# Fitting a minibinder to acyl carrier protein

The target is acyl carrier protein from an Omnitrophica bacterium, one of the small proteins that carry growing fatty acid chains. The site is largely helical, with hydrophobic side chains set among polar and charged ones, most of the charges being negative.

Target sequence: MVPDNLEFQLKEIISKVVEMEPEKILPDADFMNDLGIDSLKAIEITGAIEKAFRVVVPEEQIRNIRTLNQALALTKQLLEDKD

Starting minibinder, 93 residues: SSEAERLIEDQLEKVGELRARYAGSPDEEARRDIDDAYAAVQRLLAAVRSGASAATLAERQDELIGGVARLYRTDPRRLEKSAPLLSYLDAQQ

Predicted structure:
Amino acid sequence: MVPDNLEFQLKEIISKVVEMEPEKILPDADFMNDLGIDSLKAIEITGAIEKAFRVVVPEEQIRNIRTLNQALALTKQLLEDKD
Amino acid sequence: SSEAERLIEDQLEKVGELRARYAGSPDEEARRDIDDAYAAVQRLLAAVRSGASAATLAERQDELIGGVARLYRTDPRRLEKSAPLLSYLDAQQ
């Protein structure tokens, strides 16, 4: 099921992985271009999402996770499809 | 370039050692993921050696990122072994 506070949970996950204050992770800030998050960290974010929500992110969608809002949309879809 | 080829060749060797280690493993998913990552590194190397188009190189790089992500699922420690190649690919932007 999709948690009511999914955006908050995702922001906390991303903040922890990239070691950045949650307030700096603006919803549409580009992880790489705006926040300086490299490919290594992007893969770690994907893995943390998969572990936290017990979902599998298809490989062709990993590069589509470039903002908090994009991570949110994808995670919602994966949680709905899980059922 | 010789630096790109060297980094990719080093990655191929590392994944090849992993592949050999898992050859007898009952974990079919891990073996498949390792085989897929190995193939992705091979395809990127072939594209670099042949002077492939920027579009083909980008596609091969995306495939490699996906393969590394799948290796990470098998064992998180494997991400460290890919770091030099990932750093090189990030720098090409």
């Amino acid at each position: 099921m999709v948690p009511d506070n999914l955006e908050f949970q995702l922001k906390e996950i991303i903040s922890k992985v990239v070691e950045m204050e949650p307030e700096k992770i603006l919803p549409d800030a580009d992880f790489m271009n705006d926040l300086g998050i490299d490919s290594l960290k992007a893969i770690e974010i994907t893995g943390a999402i998969e572990k936290a929500f017990r979902v599998v992110v298809p490989e062709e969608q990993i590069r589509n996770i470039r903002t908090l809002n994009q991570a949110l949309a994808l995670t919602k879809q994966l949680l709905e499809d899980k059922d | 370039s010789s630096e790109a080829e060297r980094l990719i060749e080093d990655q191929l060797e590392k994944v090849g050692e992993l592949r050999a280690r898992y050859a007898g493993s009952p974990d079919e998913e891990a073996r498949r993921d390792i085989d897929d990552a190995y193939a992705a590194v091979q395809r990127l190397l072939a594209a670099v050696r042949s002077g492939a188009s920027a579009a083909t190189l980008a596609e091969r790089q995306d495939e490699l990122i996906g393969g590394v992500a799948r290796l990470y699922r098998t064992d998180p420690r494997r991400l460290e072994k890919s770091a030099p190649l990932l750093s090189y690919l990030d720098a090409q932007q």

All structures and binding outcomes here are computed, and none has been checked by experiment. Each variant is made from, and compared with, the best design so far, called the baseline. Mutations always belong to the binder.

## The binder's third and fourth helices

Q: Which is predicted to bind more strongly, the starting design or a variant with p.Ile65Leu and p.Arg70Gln?

A: The starting design, which remains the baseline. Both mutations lie in helix 3, but neither design can be placed reliably on the target, so contacts cannot explain the difference.

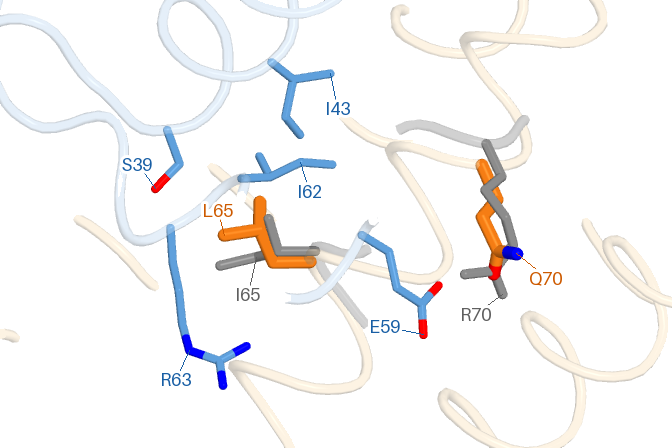
Mutations p.Ile65Leu and p.Arg70Gln, with old side chains in gray, new ones in orange and target residues, including Ile43, Glu59, Ile62 and Arg63, in blue. Only one of the repeated predictions is pictured each time, with dashes for its possible hydrogen bonds; the description keeps to bonds found in a majority of the models.

Q: Is binding lost with p.Tyr72Arg and p.Leu86Gln?

A: Yes, predicted binding declines. An aromatic residue in helix 3 and a hydrophobic one in helix 4 become more polar, but the binder's position stays uncertain, as does the cause.

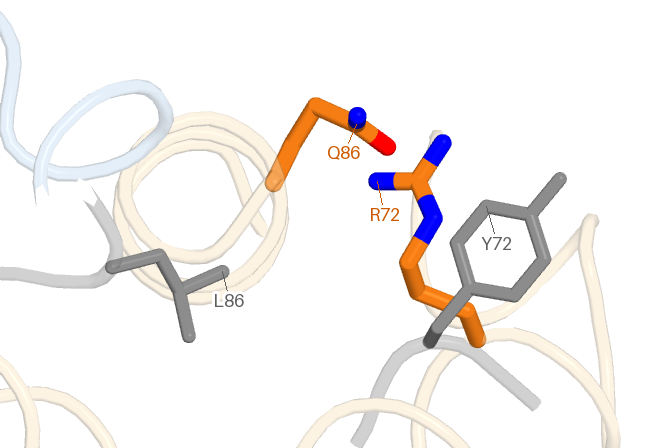
Mutations p.Tyr72Arg and p.Leu86Gln, with the old binder overlaid on the new pose and no target residue near enough to draw.

Q: Are p.Ala83Val and p.Asp90Tyr likely to reinforce the interaction?

A: No, it is likely left as is, and the baseline stays. In helix 4, Val83 grazes target Ser39 and Leu40. Tyr90 rests against target Met32, Ser39, Ala42, Arg63 and Arg66, with a backbone hydrogen bond to the last. Visible contacts need not mean a better design.

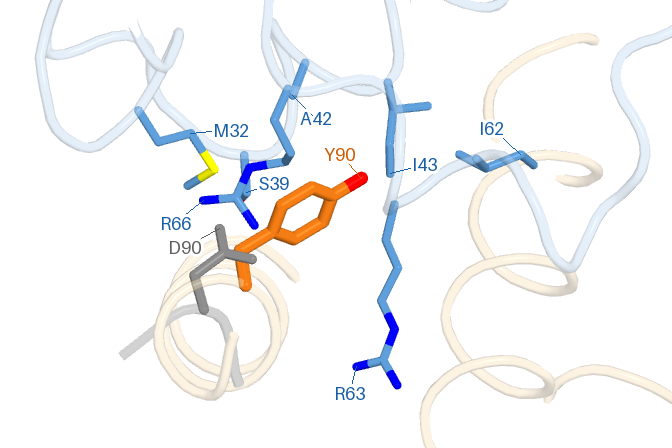
Mutation p.Asp90Tyr near target Met32, Ser39, Arg63 and Arg66, with the old binder overlaid on the new pose.

Q: How do p.Ala69Phe and p.Arg77Ser affect binding?

A: Very favourably: predicted binding improves greatly, and this variant becomes the baseline. The binder now has a defined position, with Phe69 in helix 3 lying against target Thr46, Glu50 and Ile62. Ser77 in helix 4 makes no lasting contact. The ring plausibly covers a surface that alanine cannot reach, although the pairing leaves each mutation's share unknown.

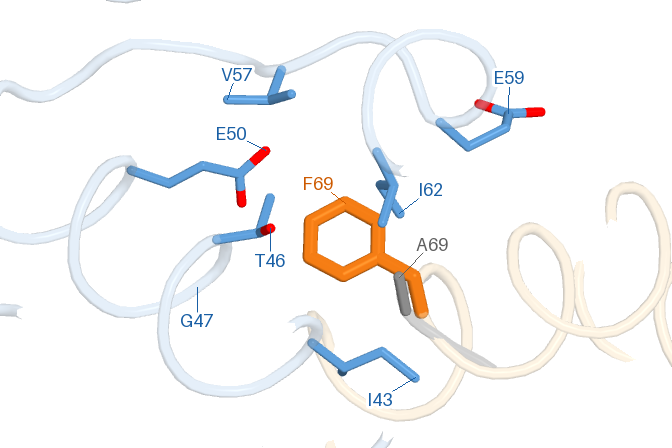
Mutation p.Ala69Phe among target Thr46, Glu50 and Ile62.

## Helix 3 and the target's charged side chains

Q: Which binds more strongly, the baseline or a variant with p.Asp62Asn and p.Arg73Gln?

A: The baseline, by a wide predicted margin. Binder Asp62 forms a salt bridge with target Arg63, while binder Arg73 forms one with target Glu50 and hydrogen-bonds to the backbone of target Val57. The neutral amides hydrogen-bond to Arg63 and Glu50 instead, and the backbone bond disappears. Losing charge pairing at one or both positions is a likely cost.

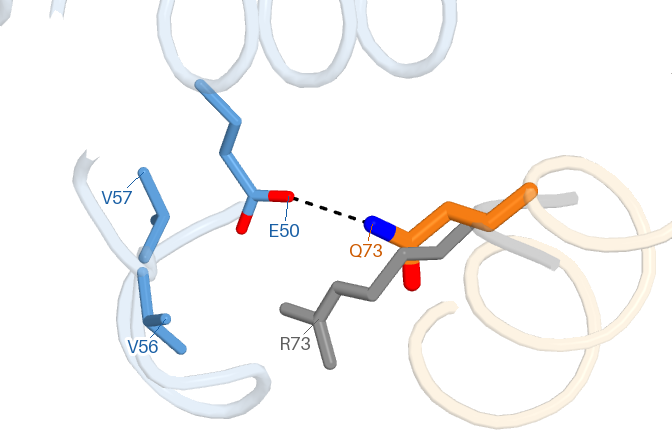
Mutation p.Arg73Gln beside target Glu50, Val56 and Val57.

Q: Is binding lost when p.Ile65Leu and p.Arg70Gln are made on the present baseline?

A: No, predicted binding is gained, and both are carried forward. Where Ile65 meets only target Ile43, Leu65 also reaches Ile62 and Arg63. Gln70 still lies against target Glu59 but gives up arginine's salt bridge. Broader packing may outweigh that loss. The same pair fares worse on the starting design, so a mutation's value depends on its background.

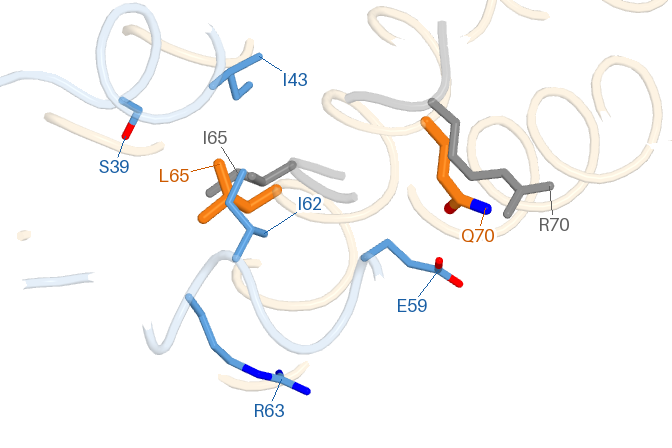
Mutations p.Ile65Leu and p.Arg70Gln with target Ile43, Glu59, Ile62 and Arg63.

## Along the target helix bearing Leu40 and Ile43

Q: Are p.Phe69Leu and p.Gln93Ile likely to reinforce the interaction?

A: No, it is predicted to be badly undermined. In the baseline, Phe69 touches target Ile43, Thr46, Glu50, Glu59 and Ile62, and the terminal Gln93 touches target Met32. The variant has no dependable placement. Leucine may be too small to replace the ring, though the other mutation could contribute.

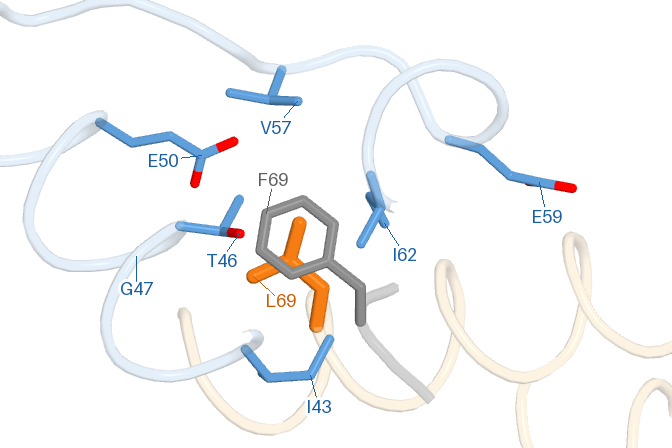
Mutation p.Phe69Leu among target Ile43, Thr46, Glu50, Glu59 and Ile62.

Q: What is the effect of p.Leu86Met and p.Asp90Ser?

A: Strongly unfavourable: modelled binding suffers, and the binder's position becomes uncertain. Baseline Leu86 sits against target Ser39, Leu40 and Ile43, while Asp90 hydrogen-bonds to the side chain and backbone of that serine. Flexible methionine and short serine may hold helix 4 less well, even though the charge near target Asp38 is removed.

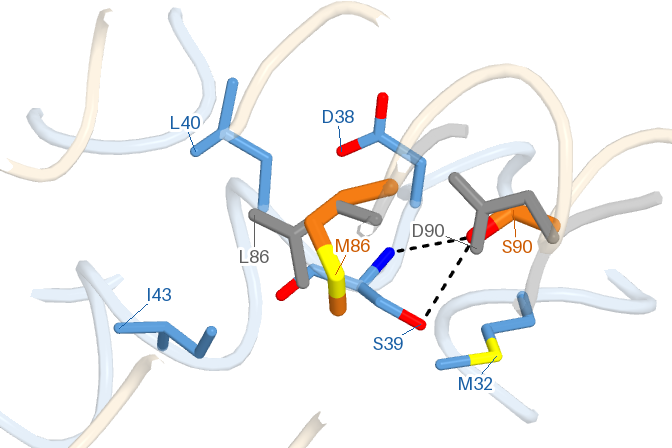
Mutations p.Leu86Met and p.Asp90Ser near target Asp38, Ser39, Leu40 and Ile43.

Q: How does a variant with p.Phe69Val and p.Gln70Arg rank against the baseline?

A: The baseline is predicted to bind far more strongly. Val69 keeps target Ile43 and Thr46 but loses Glu50, Glu59 and Ile62. Arg70 leaves target Glu59 for a salt bridge with Glu50 and a hydrogen bond to the Val57 backbone. These polar contacts apparently cannot make up for the missing ring.

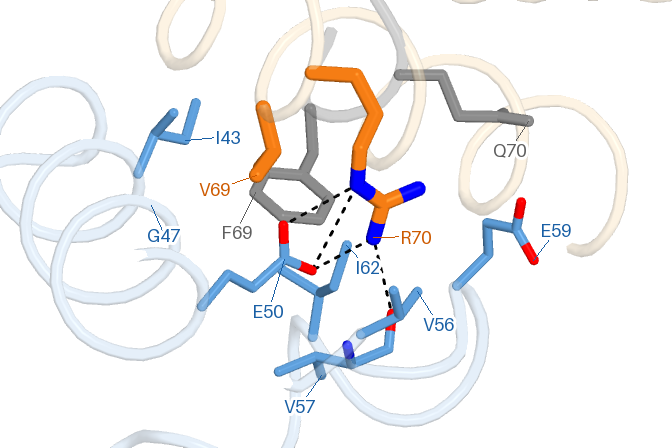
Mutations p.Phe69Val and p.Gln70Arg with target Ile43, Glu50, Val57 and Glu59.

Q: Is binding lost with p.Tyr72Phe and p.Leu86Lys?

A: Yes, predicted binding falls sharply, and no reliable arrangement remains. Tyr72, which rests on target Ile43, loses its hydroxyl, while position 86 gains a charge where leucine meets target Leu40 and Ile43. Lysine seems poorly suited to that oily surface, but the hydroxyl may matter too.

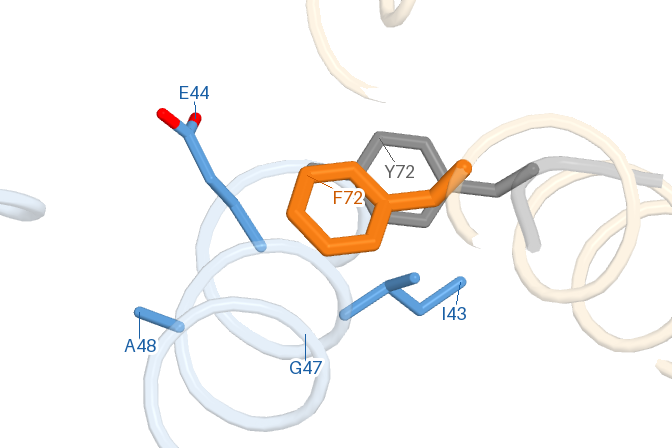
Mutation p.Tyr72Phe beside target Ile43, Glu44 and Gly47.

Q: Is the interaction likely to be reinforced by p.Lys14Ala and p.Ser87Gln?

A: Yes, it is predicted to be reinforced, and this variant becomes the baseline. Position 14 in helix 1 has no persistent target contact before or after. In helix 4, Gln87 reaches target Leu40, which the shorter serine does not. Binder Ala83 also meets Leu40 and Tyr72 meets target Glu44, while Gln93 leaves target Met32. Fuller coverage of Leu40 may explain the gain, though an indirect effect of Ala14 is possible.

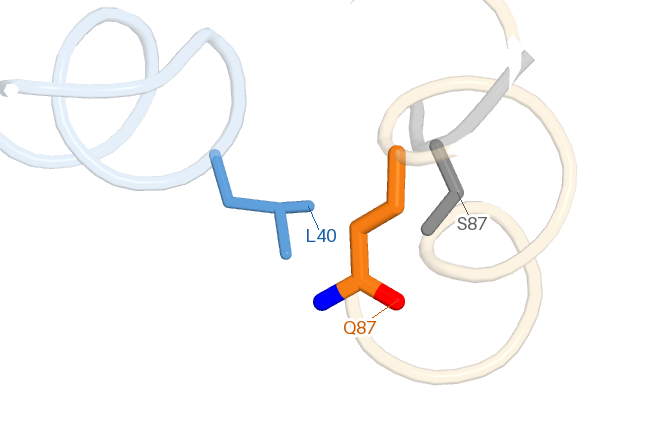
Mutation p.Ser87Gln next to target Leu40.

## The flanks at target Arg63 and Ser39

Q: How do p.Asp62Ala and p.Gln70Met affect binding?

A: Neutrally: predicted binding is about the same, so neither is kept. Ala62 touches target Arg63 without the salt bridge, and Met70 lies against target Glu59 as glutamine does. That bridge therefore looks dispensable here, which suggests that Arg73 is the greater loss when it is mutated alongside Asp62.

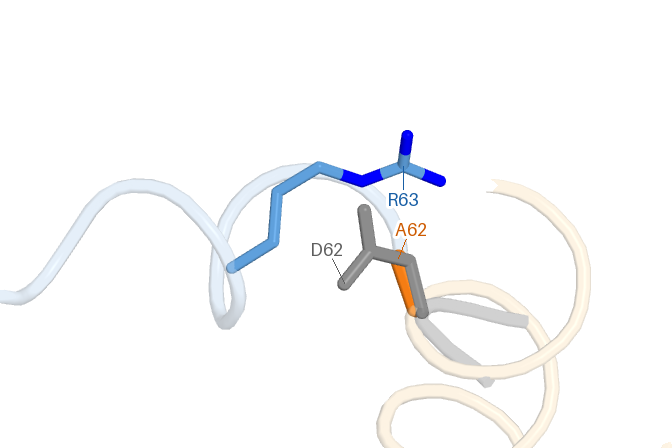
Mutation p.Asp62Ala next to target Arg63.

Q: Which binds more strongly, the baseline or a variant with p.Gln70Thr and p.Leu86His?

A: The baseline is predicted to be far stronger. Thr70 loses touch with target Glu59, as does binder Phe69, and binder Val68 leaves target Ile43. His86 keeps target Ser39 and Leu40, adds Ile43 and hydrogen-bonds to Ser39. The losses along helix 3, or the cost of burying a polar ring, may outweigh those additions.

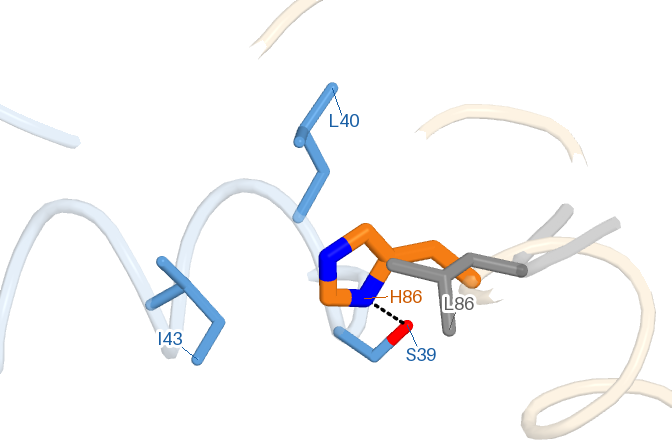
Mutation p.Leu86His against target Ser39, Leu40 and Ile43.

Q: Is binding lost with p.Asp62Lys and p.Leu65Tyr?

A: Yes, computed binding declines steeply. Lys62 only brushes target Arg63, replacing a salt-bridge partner with a like charge. Tyr65 contacts target Ser39 and Arg63 instead of leucine's hydrophobic partners, Ile43 and Ile62. Repulsion, an oversized ring or both could be responsible.

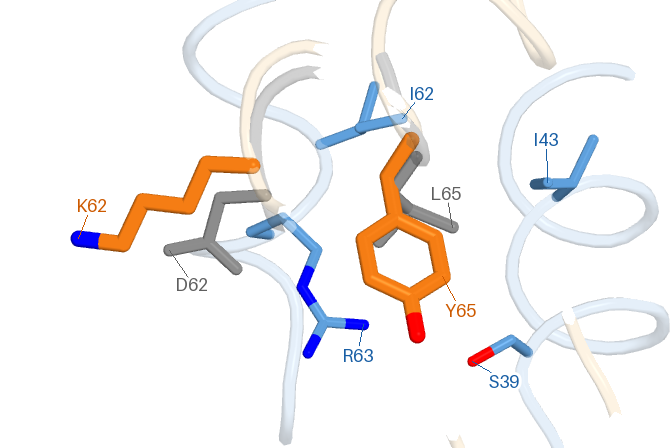
Mutations p.Asp62Lys and p.Leu65Tyr with target Ser39, Ile43, Ile62 and Arg63.

Q: Are p.Glu59Val and p.Asp90Glu likely to reinforce the interaction?

A: No, it is expected to weaken. The binder's own Glu59, in helix 3, forms a salt bridge with target Arg63 that valine cannot. Glu90 preserves the hydrogen bonds to target Ser39 and stays near Asp38, but no longer touches Met32. The missing bridge is a plausible cause, though the longer acid may also fit less well.

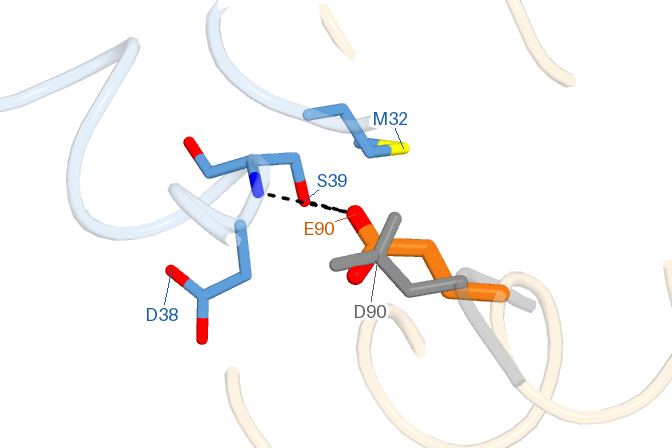
Mutation p.Asp90Glu near target Met32, Asp38 and Ser39.

Q: What is the effect of p.Glu59Asp and p.Gly66Asn?

A: Very unfavourable: predicted binding suffers greatly. Binder Asp59 keeps its charge yet loses the bridge to target Arg63, presumably for lack of reach. Gly66 skims target Glu59 and Ile62, whereas Asn66 presses on that glutamate. A side chain here may crowd the approach of helix 3.

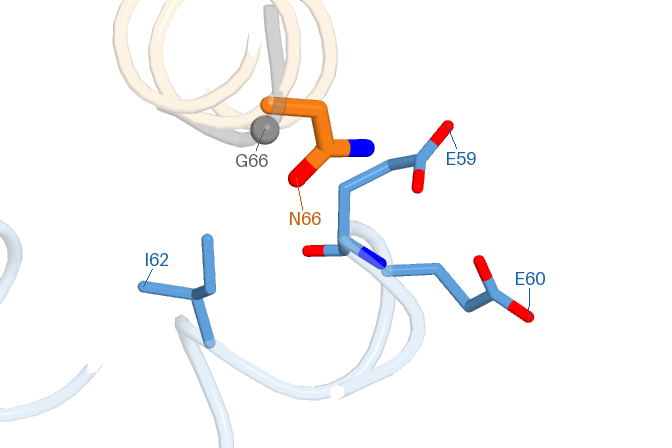
Mutation p.Gly66Asn beside target Glu59, Glu60 and Ile62.

## The middle of the interface

Q: How does a variant with p.Ile34Val and p.Phe69Val rank against the baseline?

A: The baseline binds much more strongly in the prediction. Position 34 in helix 2 has no consistent target contact with either residue. Val69 touches target Ile43 and Ile62 but gives up the ring's contacts with Thr46, Glu50 and Glu59. This again suggests that size matters at 69, though an effect of Val34 on the fold cannot be excluded.

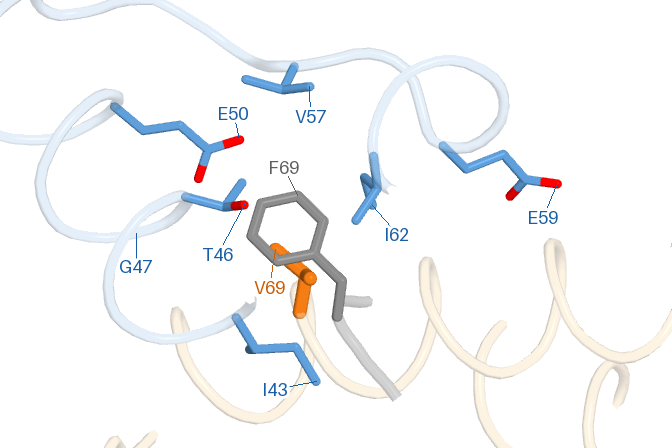
Mutation p.Phe69Val among target Ile43, Thr46, Glu50, Glu59 and Ile62.

Q: Is binding lost with p.Tyr72His and p.Leu86Arg?

A: Yes, predicted binding drops heavily, and the binder no longer settles in a clear position. Baseline Tyr72 lies on target Ile43 and Glu44, and Leu86 on target Ser39 and Leu40. A smaller polar ring and a long charged chain probably cover this partly hydrophobic helix poorly.

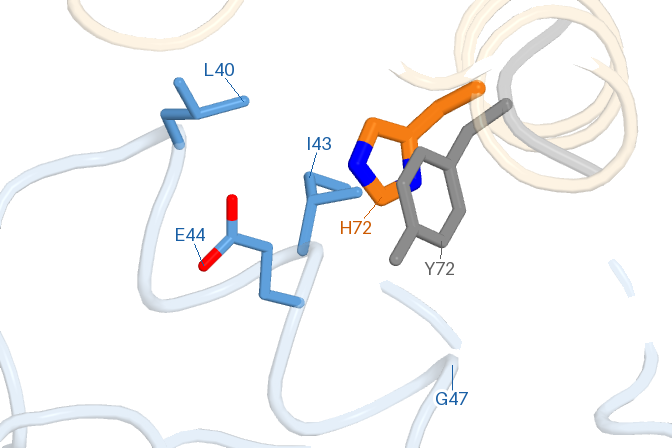
Mutation p.Tyr72His near target Leu40, Ile43 and Glu44.

## What the target surface asks of a binder

The best design overall carries p.Lys14Ala, p.Ile65Leu, p.Ala69Phe, p.Arg70Gln, p.Arg77Ser and p.Ser87Gln. It is predicted to bind far better than the start, with a confidently modelled interface.

Final sequence: SSEAERLIEDQLEAVGELRARYAGSPDEEARRDIDDAYAAVQRLLAAVRSGASAATLAERQDELLGGVFQLYRTDPSRLEKSAPLLQYLDAQQ

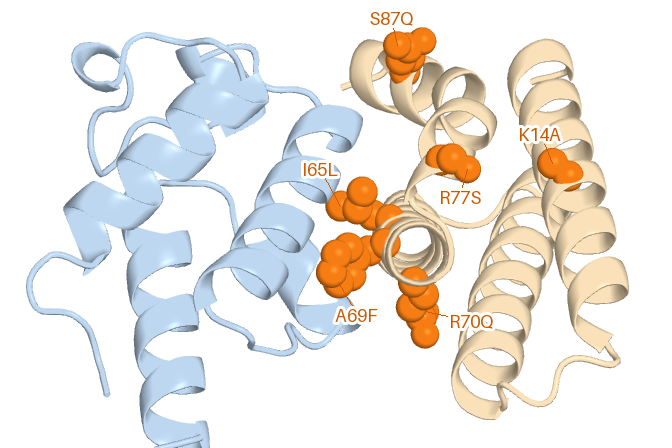
The whole final complex, with the target in pale blue, the binder in pale orange and side chains that differ from the start as orange spheres.

The predictions favour an interface carried by binder helices 3 and 4, although the paired mutations make each position's role an inference. At the centre, they favour a large aromatic residue at 69 against target Thr46, Glu50, Glu59 and Ile62, with binder Leu65, Val68 and Tyr72 around target Ile43. In helix 4, Leu79, Ala83, Leu86 and Gln87 cover target Leu40.

At the edges, they favour polar partners of suitable length: binder Arg73 for target Glu50 and the Val57 backbone, binder Glu59 for target Arg63, and binder Asp90 for target Ser39. Binder positions 62 and 70 have some latitude, accepting alanine and methionine together.

The predictions argue against shrinking the binder's Phe69, neutralising its Arg73 or shortening its Glu59, and they advise caution with lysine at 62, tyrosine at 65 or added bulk at 66. Every variant that replaces Tyr72 or Leu86 fares worse, even one that adds hydrogen bonds, so new contacts should always be weighed against the packing they displace.